Side-chain variants of a minibinder against a TIGR02646 family protein

The target is a TIGR02646 family protein from Gammaproteobacteria, or possibly one domain of it: MMRVRFPADLPEEIQVWKARAHEITLEIVAAPDLEAKYALIELYKNHWRAPVLIQWLSDLSHEKCWYTETKFGGDYQEVEHFRPKKGTKCIDGTDLAGHPGYYWLAFDLENYRLCKRRPNAKKGTFFPILNEPLRCGCEVDDWHDELPLFLDPMDEEDYLLLSFDDNGKPVPQEGAEDQDRERVLFTIDKYYLDERILNIRRAQVWASCREIFNSYQNAMKEAKLGNGGVAKRAEAKRDLRLLRQMISRQAEFSSVAKAALIKTGDPMAARIAAS

The starting design is a 67-residue minibinder: MTEGERKELRRQMRTEGGAILLDFVNRNRANQRENGGSHRYEAEKARIFADFQAALSALAAIFRPLL

Predicted complex (target, then binder):
């Protein structure tokens, strides 16, 4: 899972988009009843499909889905409403009675996550929170006080809770607290992260990363012993460059490569993963 | 409410909400192990969820005056 942050200074075209989104939000808030609010959301839905917005969100992630870390590559790029706009499901998939959805956040940029179609459809309108007394019910409530059950790619720490095993399966990070482990398991299930083809692709990244690290470690060992000196130092430099490319934000499944290094238990691998 | 009071309230809710979540999850896992594939499974699942909703409602009622 990616960690995504908005820059402090938004591009001018995104400021224009946001100004129009604010006008739409004021119209929705002013609407006389919930049916009218939902009709306005439907009327303006193409605003969150604007090419300028989608391109900008894609650039923040180097063209990767914010949850799967796969490049879109011609797949449909969807804006997920992290907080659902028209209704909220409980943890068991039944409707949260009396909750109108987060209609005032339907055009809020901070409520958007860039997602592939299948994970977004699976997530649907699920949005359980740990602190139901503070669940927002309308526009005057502060959603920053909510404690979502889902891992959030825009949170500073949530991305660290998701790890991987040598079969490419997503797993809770080692040492995570019990409730955070359940948040990870819920996120894996609802965003469809434990999918067969994704697991195969992650396993290939894991194996490749481990292979290059072993090559790097051997080259460093041989260089230290004076065996093939210059040539072994050149091999080590090449291997280190490849490892840094695999863990970069630009690479598919970079969090898998990091997990593969960290889970060696080797201090050298951990230093490379931290770079 | 002060920023410090809000932060402490949020911490209390995280603890209480976390406990309610863990109870719900653990009871559902036990139900799956004990009653999976039987008529008792669906009845017990419904009871576990009703208890979960009641616990969340009780939590909300305690803290509603602060909202």
């Amino acid at each position: 899972m990616m960690r995504v942050r908005f820059p402090a200074d938004l591009p001018e075209e995104i400021q224009v988009w946001k100004a129009r989104a604010h006008e739409i939000t004021l119209e929705i808030v002013a609407a006389p009843d919930l049916e009218a609010k939902y009709a306005l959301i439907e009327l303006y839905k193409n605003h969150w499909r604007a090419p300028v917005l989608i391109q900008w969100l894609s650039d923040l992630s180097h063209e990767k889905c914010w949850y799967t870390e796969t490049k879109f590559g011609g797949d449909y790029q969807e804006v997920e409403h992290f907080r659902p706009k028209k209704g909220t499901k409980c943890i068991d998939g039944t409707d949260l009675a009396g909750h109108p959805g987060y209609y005032w956040l339907a055009f809020d940029l901070e409520n958007y996550r860039l997602c592939k179609r299948r994970p977004n459809a699976k997530k649907g309108t699920f949005f359980p929170i740990l602190n139901e007394p503070l669940r927002c019910g309308c526009e005057v409530d502060d959603w920053h006080d909510e404690l979502p059950l889902f891992l959030d790619p825009m949170d500073e720490e949530d991305y660290l809770l998701l790890s991987f095993d040598d079969n490419g399966k997503p797993v809770p990070q080692e040492g995570a607290e019990d409730q955070d482990r359940e948040r990870v398991l819920f996120t894996i299930d609802k965003y469809y992260l434990d999918e067969r083809i994704l697991n195969i692709r992650r396993a290939q990244v894991w194996a490749s990363c481990r292979e290059i690290f072993n090559s790097y470690q051997n080259a460093m060992k041989e260089a230290k012993l004076g065996n093939g000196g210059v040539a072994k130092r050149a091999e080590a430099k090449r291997d280190l460059r490849l490892l840094r490319q695999m863990i970069s934000r630009q690479a598919e499944f970079s969090s898998v490569a990091k997990a593969a290094l960290i889970k060696t238990g080797d201090p050298m691998a951990a230093r490379i993963a931290a770079s | 409410m002060t920023e410090g009071e809000r932060k402490e309230l949020r911490r209390q809710m995280r603890t209480e909400g976390g406990a309610i979540l863990l109870d719900f999850v653990n009871r559902n896992r036990a139900n799956q192990r004990e009653n999976g594939g039987s008529h008792r499974y669906e009845a017990e699942k419904a009871r576990i969820f009703a208890d979960f909703q009641a616990a969340l409602s009780a939590l909300a009622a305690i803290f509603r005056p602060l909202l």

The site combines nonpolar loop residues of the target (I91, L130, P133, L134, L147) with acidic ones (D92, D145, D178, E182). The binder covers it with two helices, and its R6 and R29 form salt bridges with target D145 and E182, respectively. Every residue numbered above 67 here belongs to the target. Nothing is measured in a laboratory: structures and outcomes are both computed. Each round mutates the baseline, the best design so far, and only a variant that outranks it is carried forward.

Round 1 makes R29N and L56H, and predicted affinity falls sharply. Asparagine cannot keep the R29 salt bridge to target E182, and histidine puts a polar ring where L56 lies against target E132. The variant has no reliable modelled position, so both explanations are inferences.

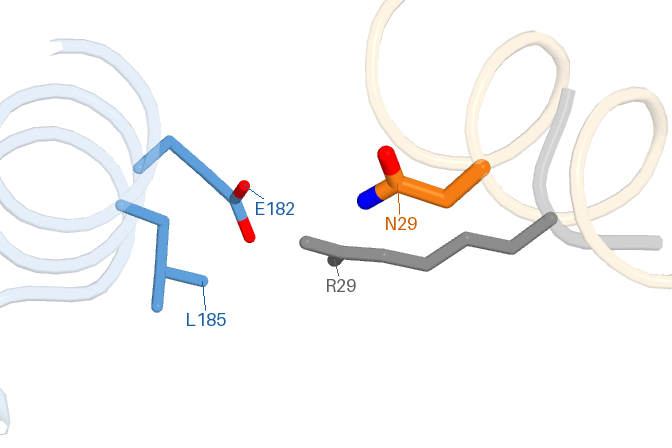
R29N, overlaid on the baseline pose near target E182 and L185, with the old side chain gray, the new one orange and target residues blue. Here and below, any dashes link polar atoms that lie close in one sampled model; only those that persist from model to model count as bonds in the text.

In round 2, L21A with L59G ranks far lower. In the baseline, L21 rests on target L130 and L149, and L59 on target P133. The new arrangement is uncertain, but both mutations remove nonpolar surface, and glycine may also loosen the second helix.

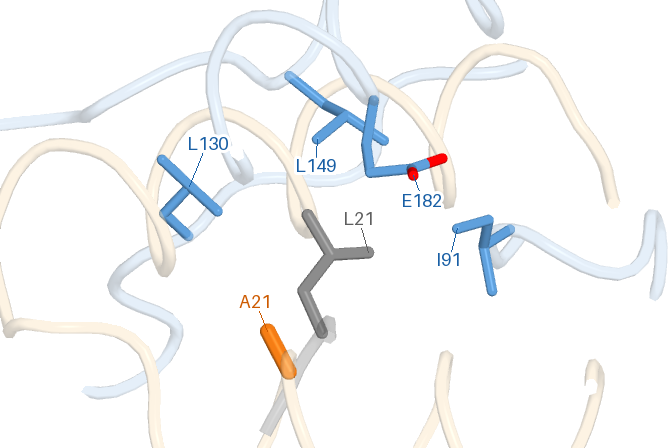
L21A, overlaid on the baseline pose, with target I91, L130, L149 and E182.

Round 3 combines L22Y, V25M and F63V and is computed to be unfavorable. The side chains grow at position 22, beside target D178 and Q179, and at 25, beside E182, while position 63 loses the ring that meets P133. The model cannot place the variant with confidence, leaving the cause open.

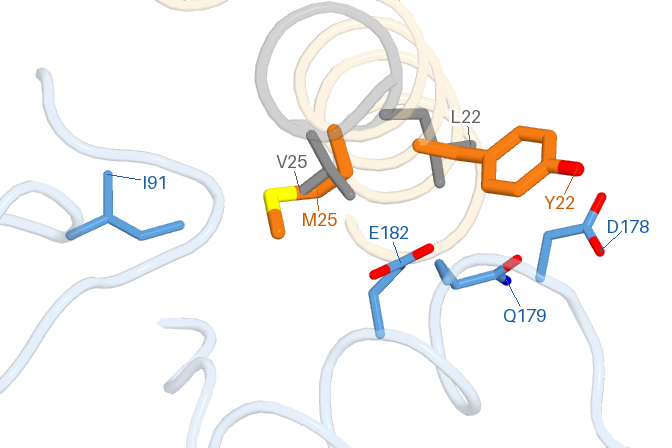
L22Y and V25M beside target I91, D178, Q179 and E182.

With G17F and F49R in round 4, predicted affinity rises greatly. G17 only grazes target L130, whereas F17 lies against L130, N131 and L134, apparently filling space that glycine leaves empty. R49 exchanges packing against target C90 and D92 for a salt bridge with D92. Elsewhere, binder L67 gains target D145, and L21 loses L149. The two contributions cannot be separated, and both mutations enter the baseline.

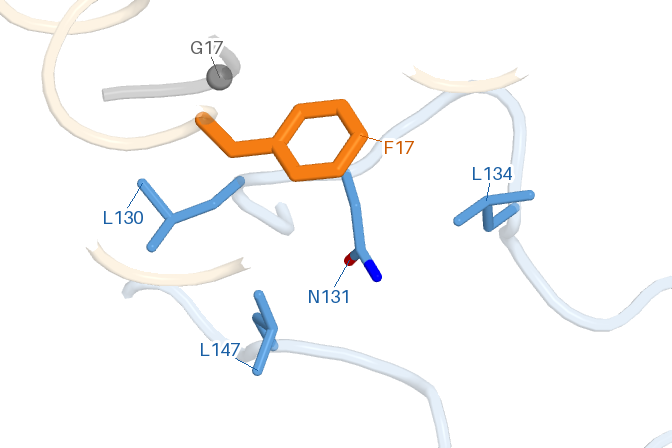
G17F among target L130, N131, L134 and L147.

Round 5 introduces L22H and L56Y, and the variant ranks much worse. Polar rings replace leucines that sit against target D178 and Q179 (position 22) and E132 and P133 (position 56). They may fit these surfaces poorly, though no dependable structure shows it.

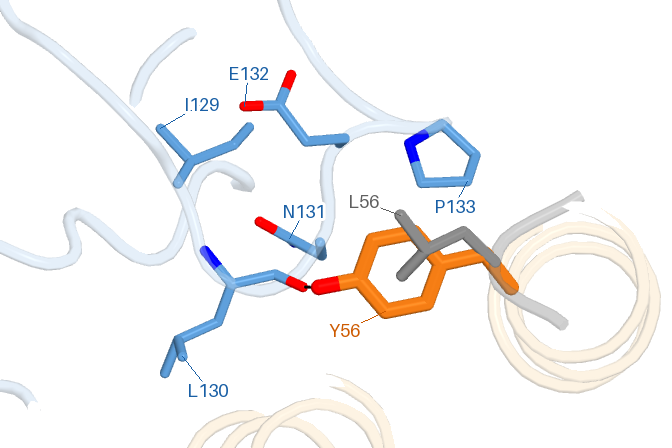
L56Y beside target residues I129 through P133.

The round 6 variant, R14Q with R49N, is far less likely to bind, by the model. R14 lies on target L147 near the like-charged R183, and R49 pairs with D92. The resulting contacts are unresolved, but any relief from repulsion at R183 appears too small to offset shorter, uncharged side chains at a largely acidic site.

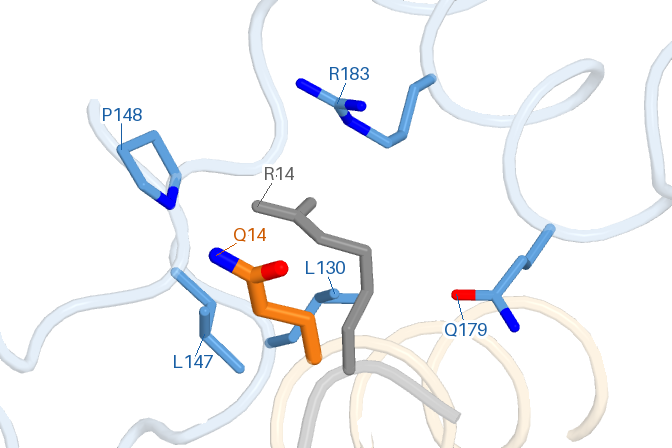
R14Q, overlaid on the baseline pose, with target L130, L147, Q179 and R183.

G18Q and R29D, in round 7, are computed to be strongly unfavorable. Aspartate puts a negative charge where R29 pairs with target E182, and glutamine adds bulk where G18 skims L130 and Q179. Repulsion and crowding are plausible, although the binder's placement is uncertain.

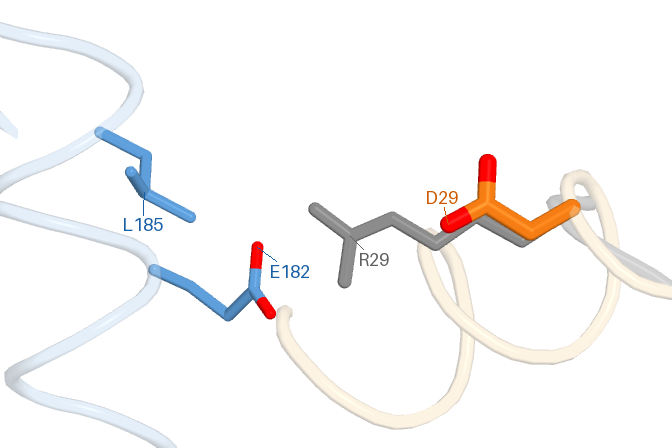
R29D, overlaid on the baseline pose, near target E182 and L185.

Round 8 pairs F24E with R64M, and predicted affinity falls steeply. F24 covers target I91, a nonpolar partner ill suited to glutamate. R64 lies along target L134 and hydrogen-bonds to the P133 backbone, which a methionine side chain cannot do. This reading rests on the baseline alone, as the variant's geometry is unreliable.

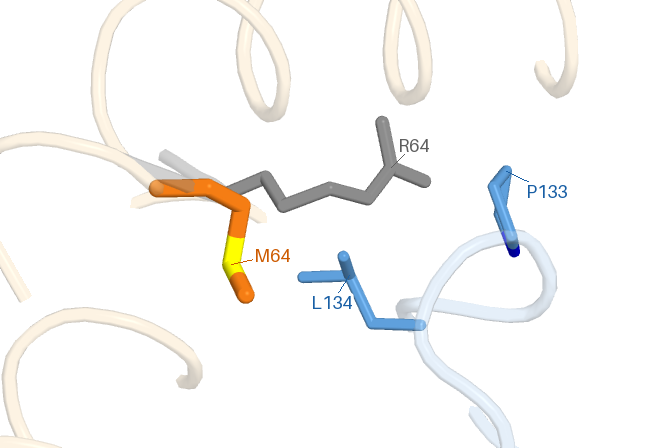
R64M, overlaid on the baseline pose, beside target P133 and L134.

In round 9, M13I and L22Y give a design that ranks far lower. M13 only brushes target N131, L134, D145 and L147, while L22 sits against D178 and Q179. Tyrosine at 22 again accompanies a loss and an unsettled complex, which suggests a poor fit without excluding an effect of I13.

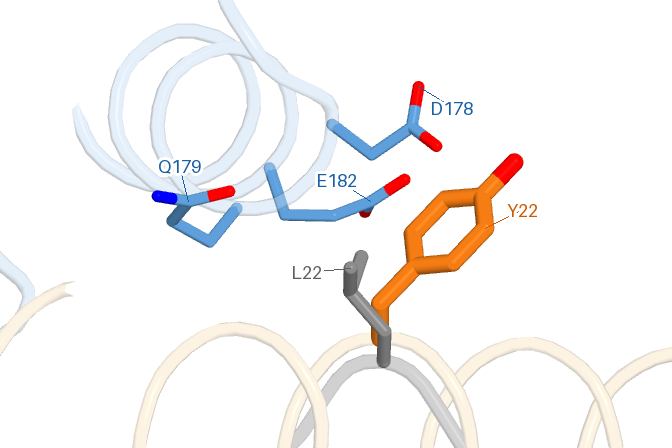
L22Y with target D178, Q179 and E182.

Round 10 makes F17V, G18K and R49H, leaving the design much less likely to bind, by the model. Valine probably cannot span target L130, N131 and L134 as F17 does, lysine adds a long chain near L130 and Q179, and mostly neutral histidine is unlikely to keep the D92 salt bridge. No trustworthy pose distinguishes these effects.

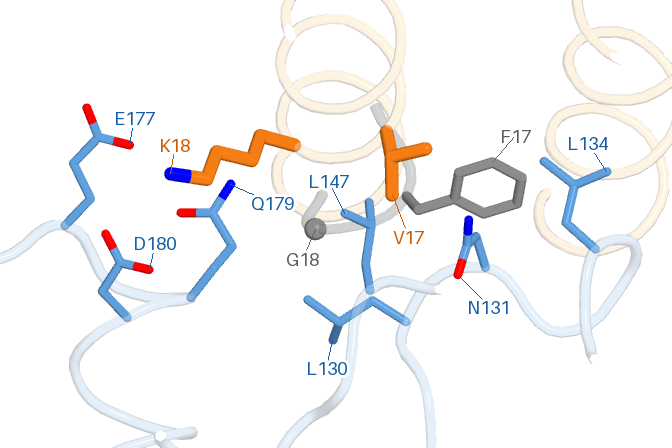
F17V and G18K among target L130, N131, L134, Q179 and neighboring residues.

R10W, A60G and R64S together rank much worse in round 11. In the baseline, R10 hydrogen-bonds to the target backbone at H144 and E146, R64 does so at P133, and A60 fits against P133 and L134. The variant cannot be firmly positioned, but it probably loses those bonds along with the alanine's packing.

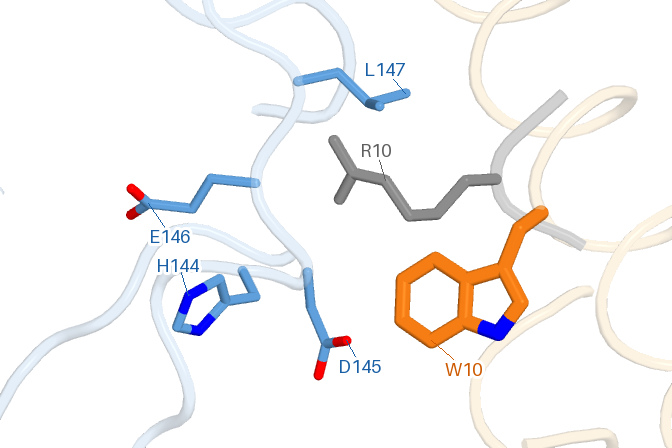
R10W, overlaid on the baseline pose, with target H144, D145, E146 and L147.

Round 12 introduces R14K and L22V and is computed to be favorable. Where R14 rests on target L147, K14 forms a salt bridge with D180, though it remains near R183. V22 keeps the leucine's contacts with target D178 and Q179, and L21 regains L149. The new charge pair is a plausible cause, but neither mutation is tested alone. Both join the baseline.

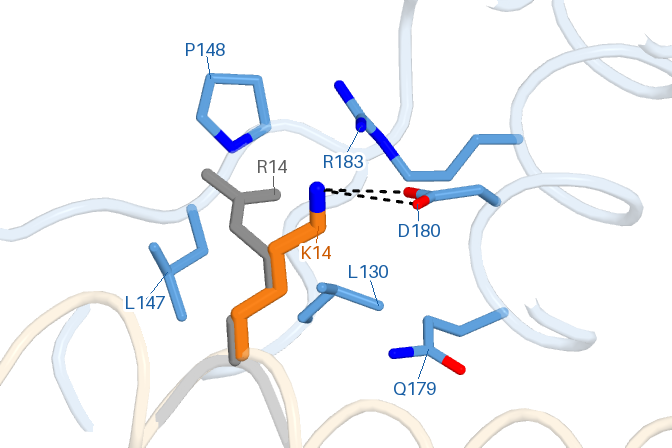
R14K with target L147, Q179, D180 and R183.

Under V22S and V25K in round 13, predicted affinity falls a long way. Serine offers target D178 and Q179 less packing surface than valine. Lysine at 25 might be expected to pair with nearby target E182, but the model yields no convincing complex to support that.

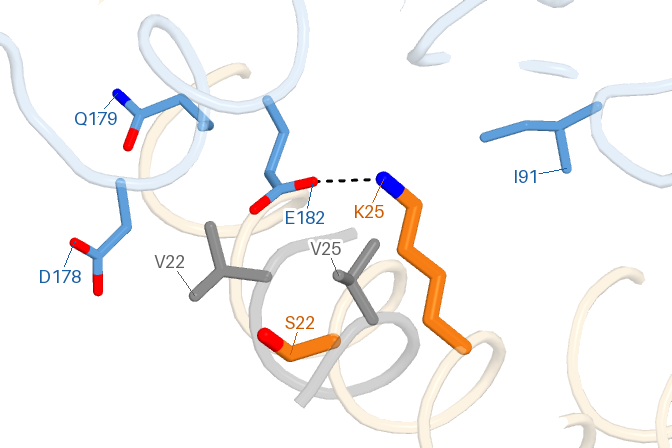
V22S and V25K beside target I91, D178, Q179 and E182.

Round 14, with V22R and A60G, ranks far lower. R22 touches target D178 without forming a salt bridge and loses Q179. G60 retains only slight contact with target P133 and L134, and L21 loses L149. Poorer packing on both helices may explain the result.

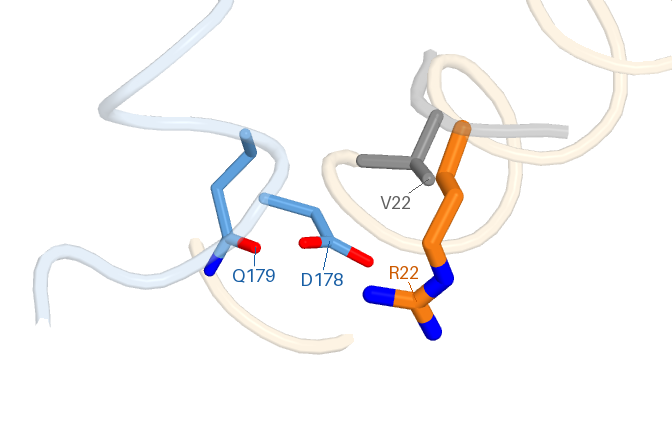
V22R next to target D178 and Q179.

Round 15 combines L21V, R49F and F52Y, and the variant ranks higher. V21 keeps target L130 but gives up L149, and F49 trades the D92 salt bridge for a glancing contact. Y52 lightly meets target I91 and E132, where F52 has no consistent partner, and L56 gains packing against E132. These contacts do not clearly explain the gain. All three mutations are kept.

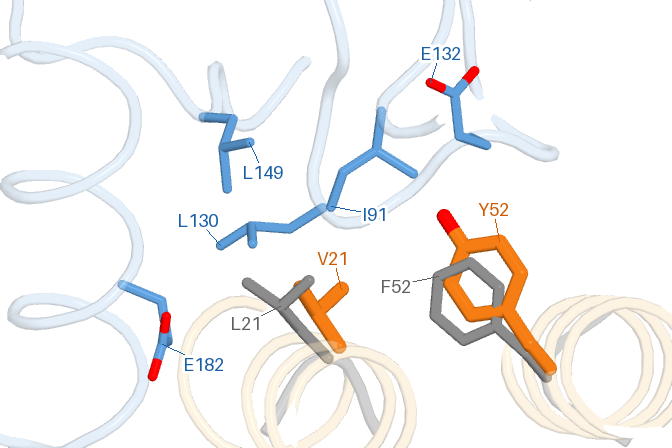
L21V and F52Y among target I91, L130, E132, L149 and E182.

The round 15 design is the best overall: MTEGERKELRRQMKTEFGAIVVDFVNRNRANQRENGGSHRYEAEKARIFADYQAALSALAAIFRPLL

It differs from the start by R14K, G17F, L21V, L22V and F52Y, with position 49 back at phenylalanine. It ranks far higher than the start, and its interface is predicted with confidence.

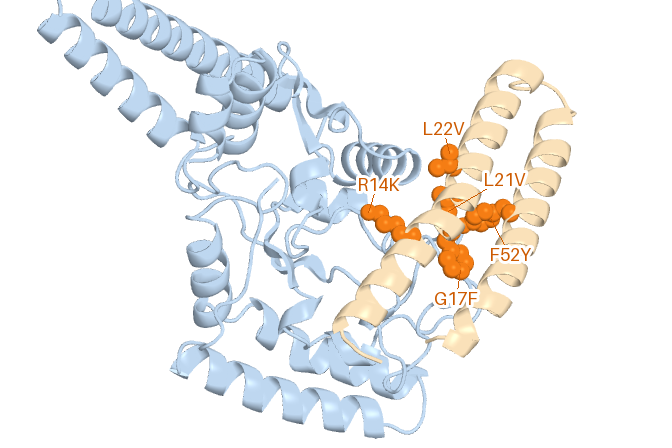
The final complex, with the target pale blue, the binder pale orange and the side chains that differ from the start as orange spheres.

Because every round changes several residues, the preferences at single positions are inferred. The predictions favor a nonpolar center on the binder: a large aromatic side chain at 17 against target L130, N131 and L134, valine or leucine at 21 against L130, and phenylalanine at 24 against I91. They also favor valine or leucine at 22, despite its polar partners D178 and Q179, and L56 and A60 over the target loop around P133. Positive side chains surround this center, with binder R6, K14 and R29 pairing with target D145, D180 and E182, and R10 and R64 bonding to the target backbone. The salt bridge from position 49 appears dispensable. The predictions disfavor variants that put rings or polar side chains at 22 or 56, glycine at 59 or 60, long side chains at 18 or an acid at 24, or that give up the arginines at 10, 29 and 64.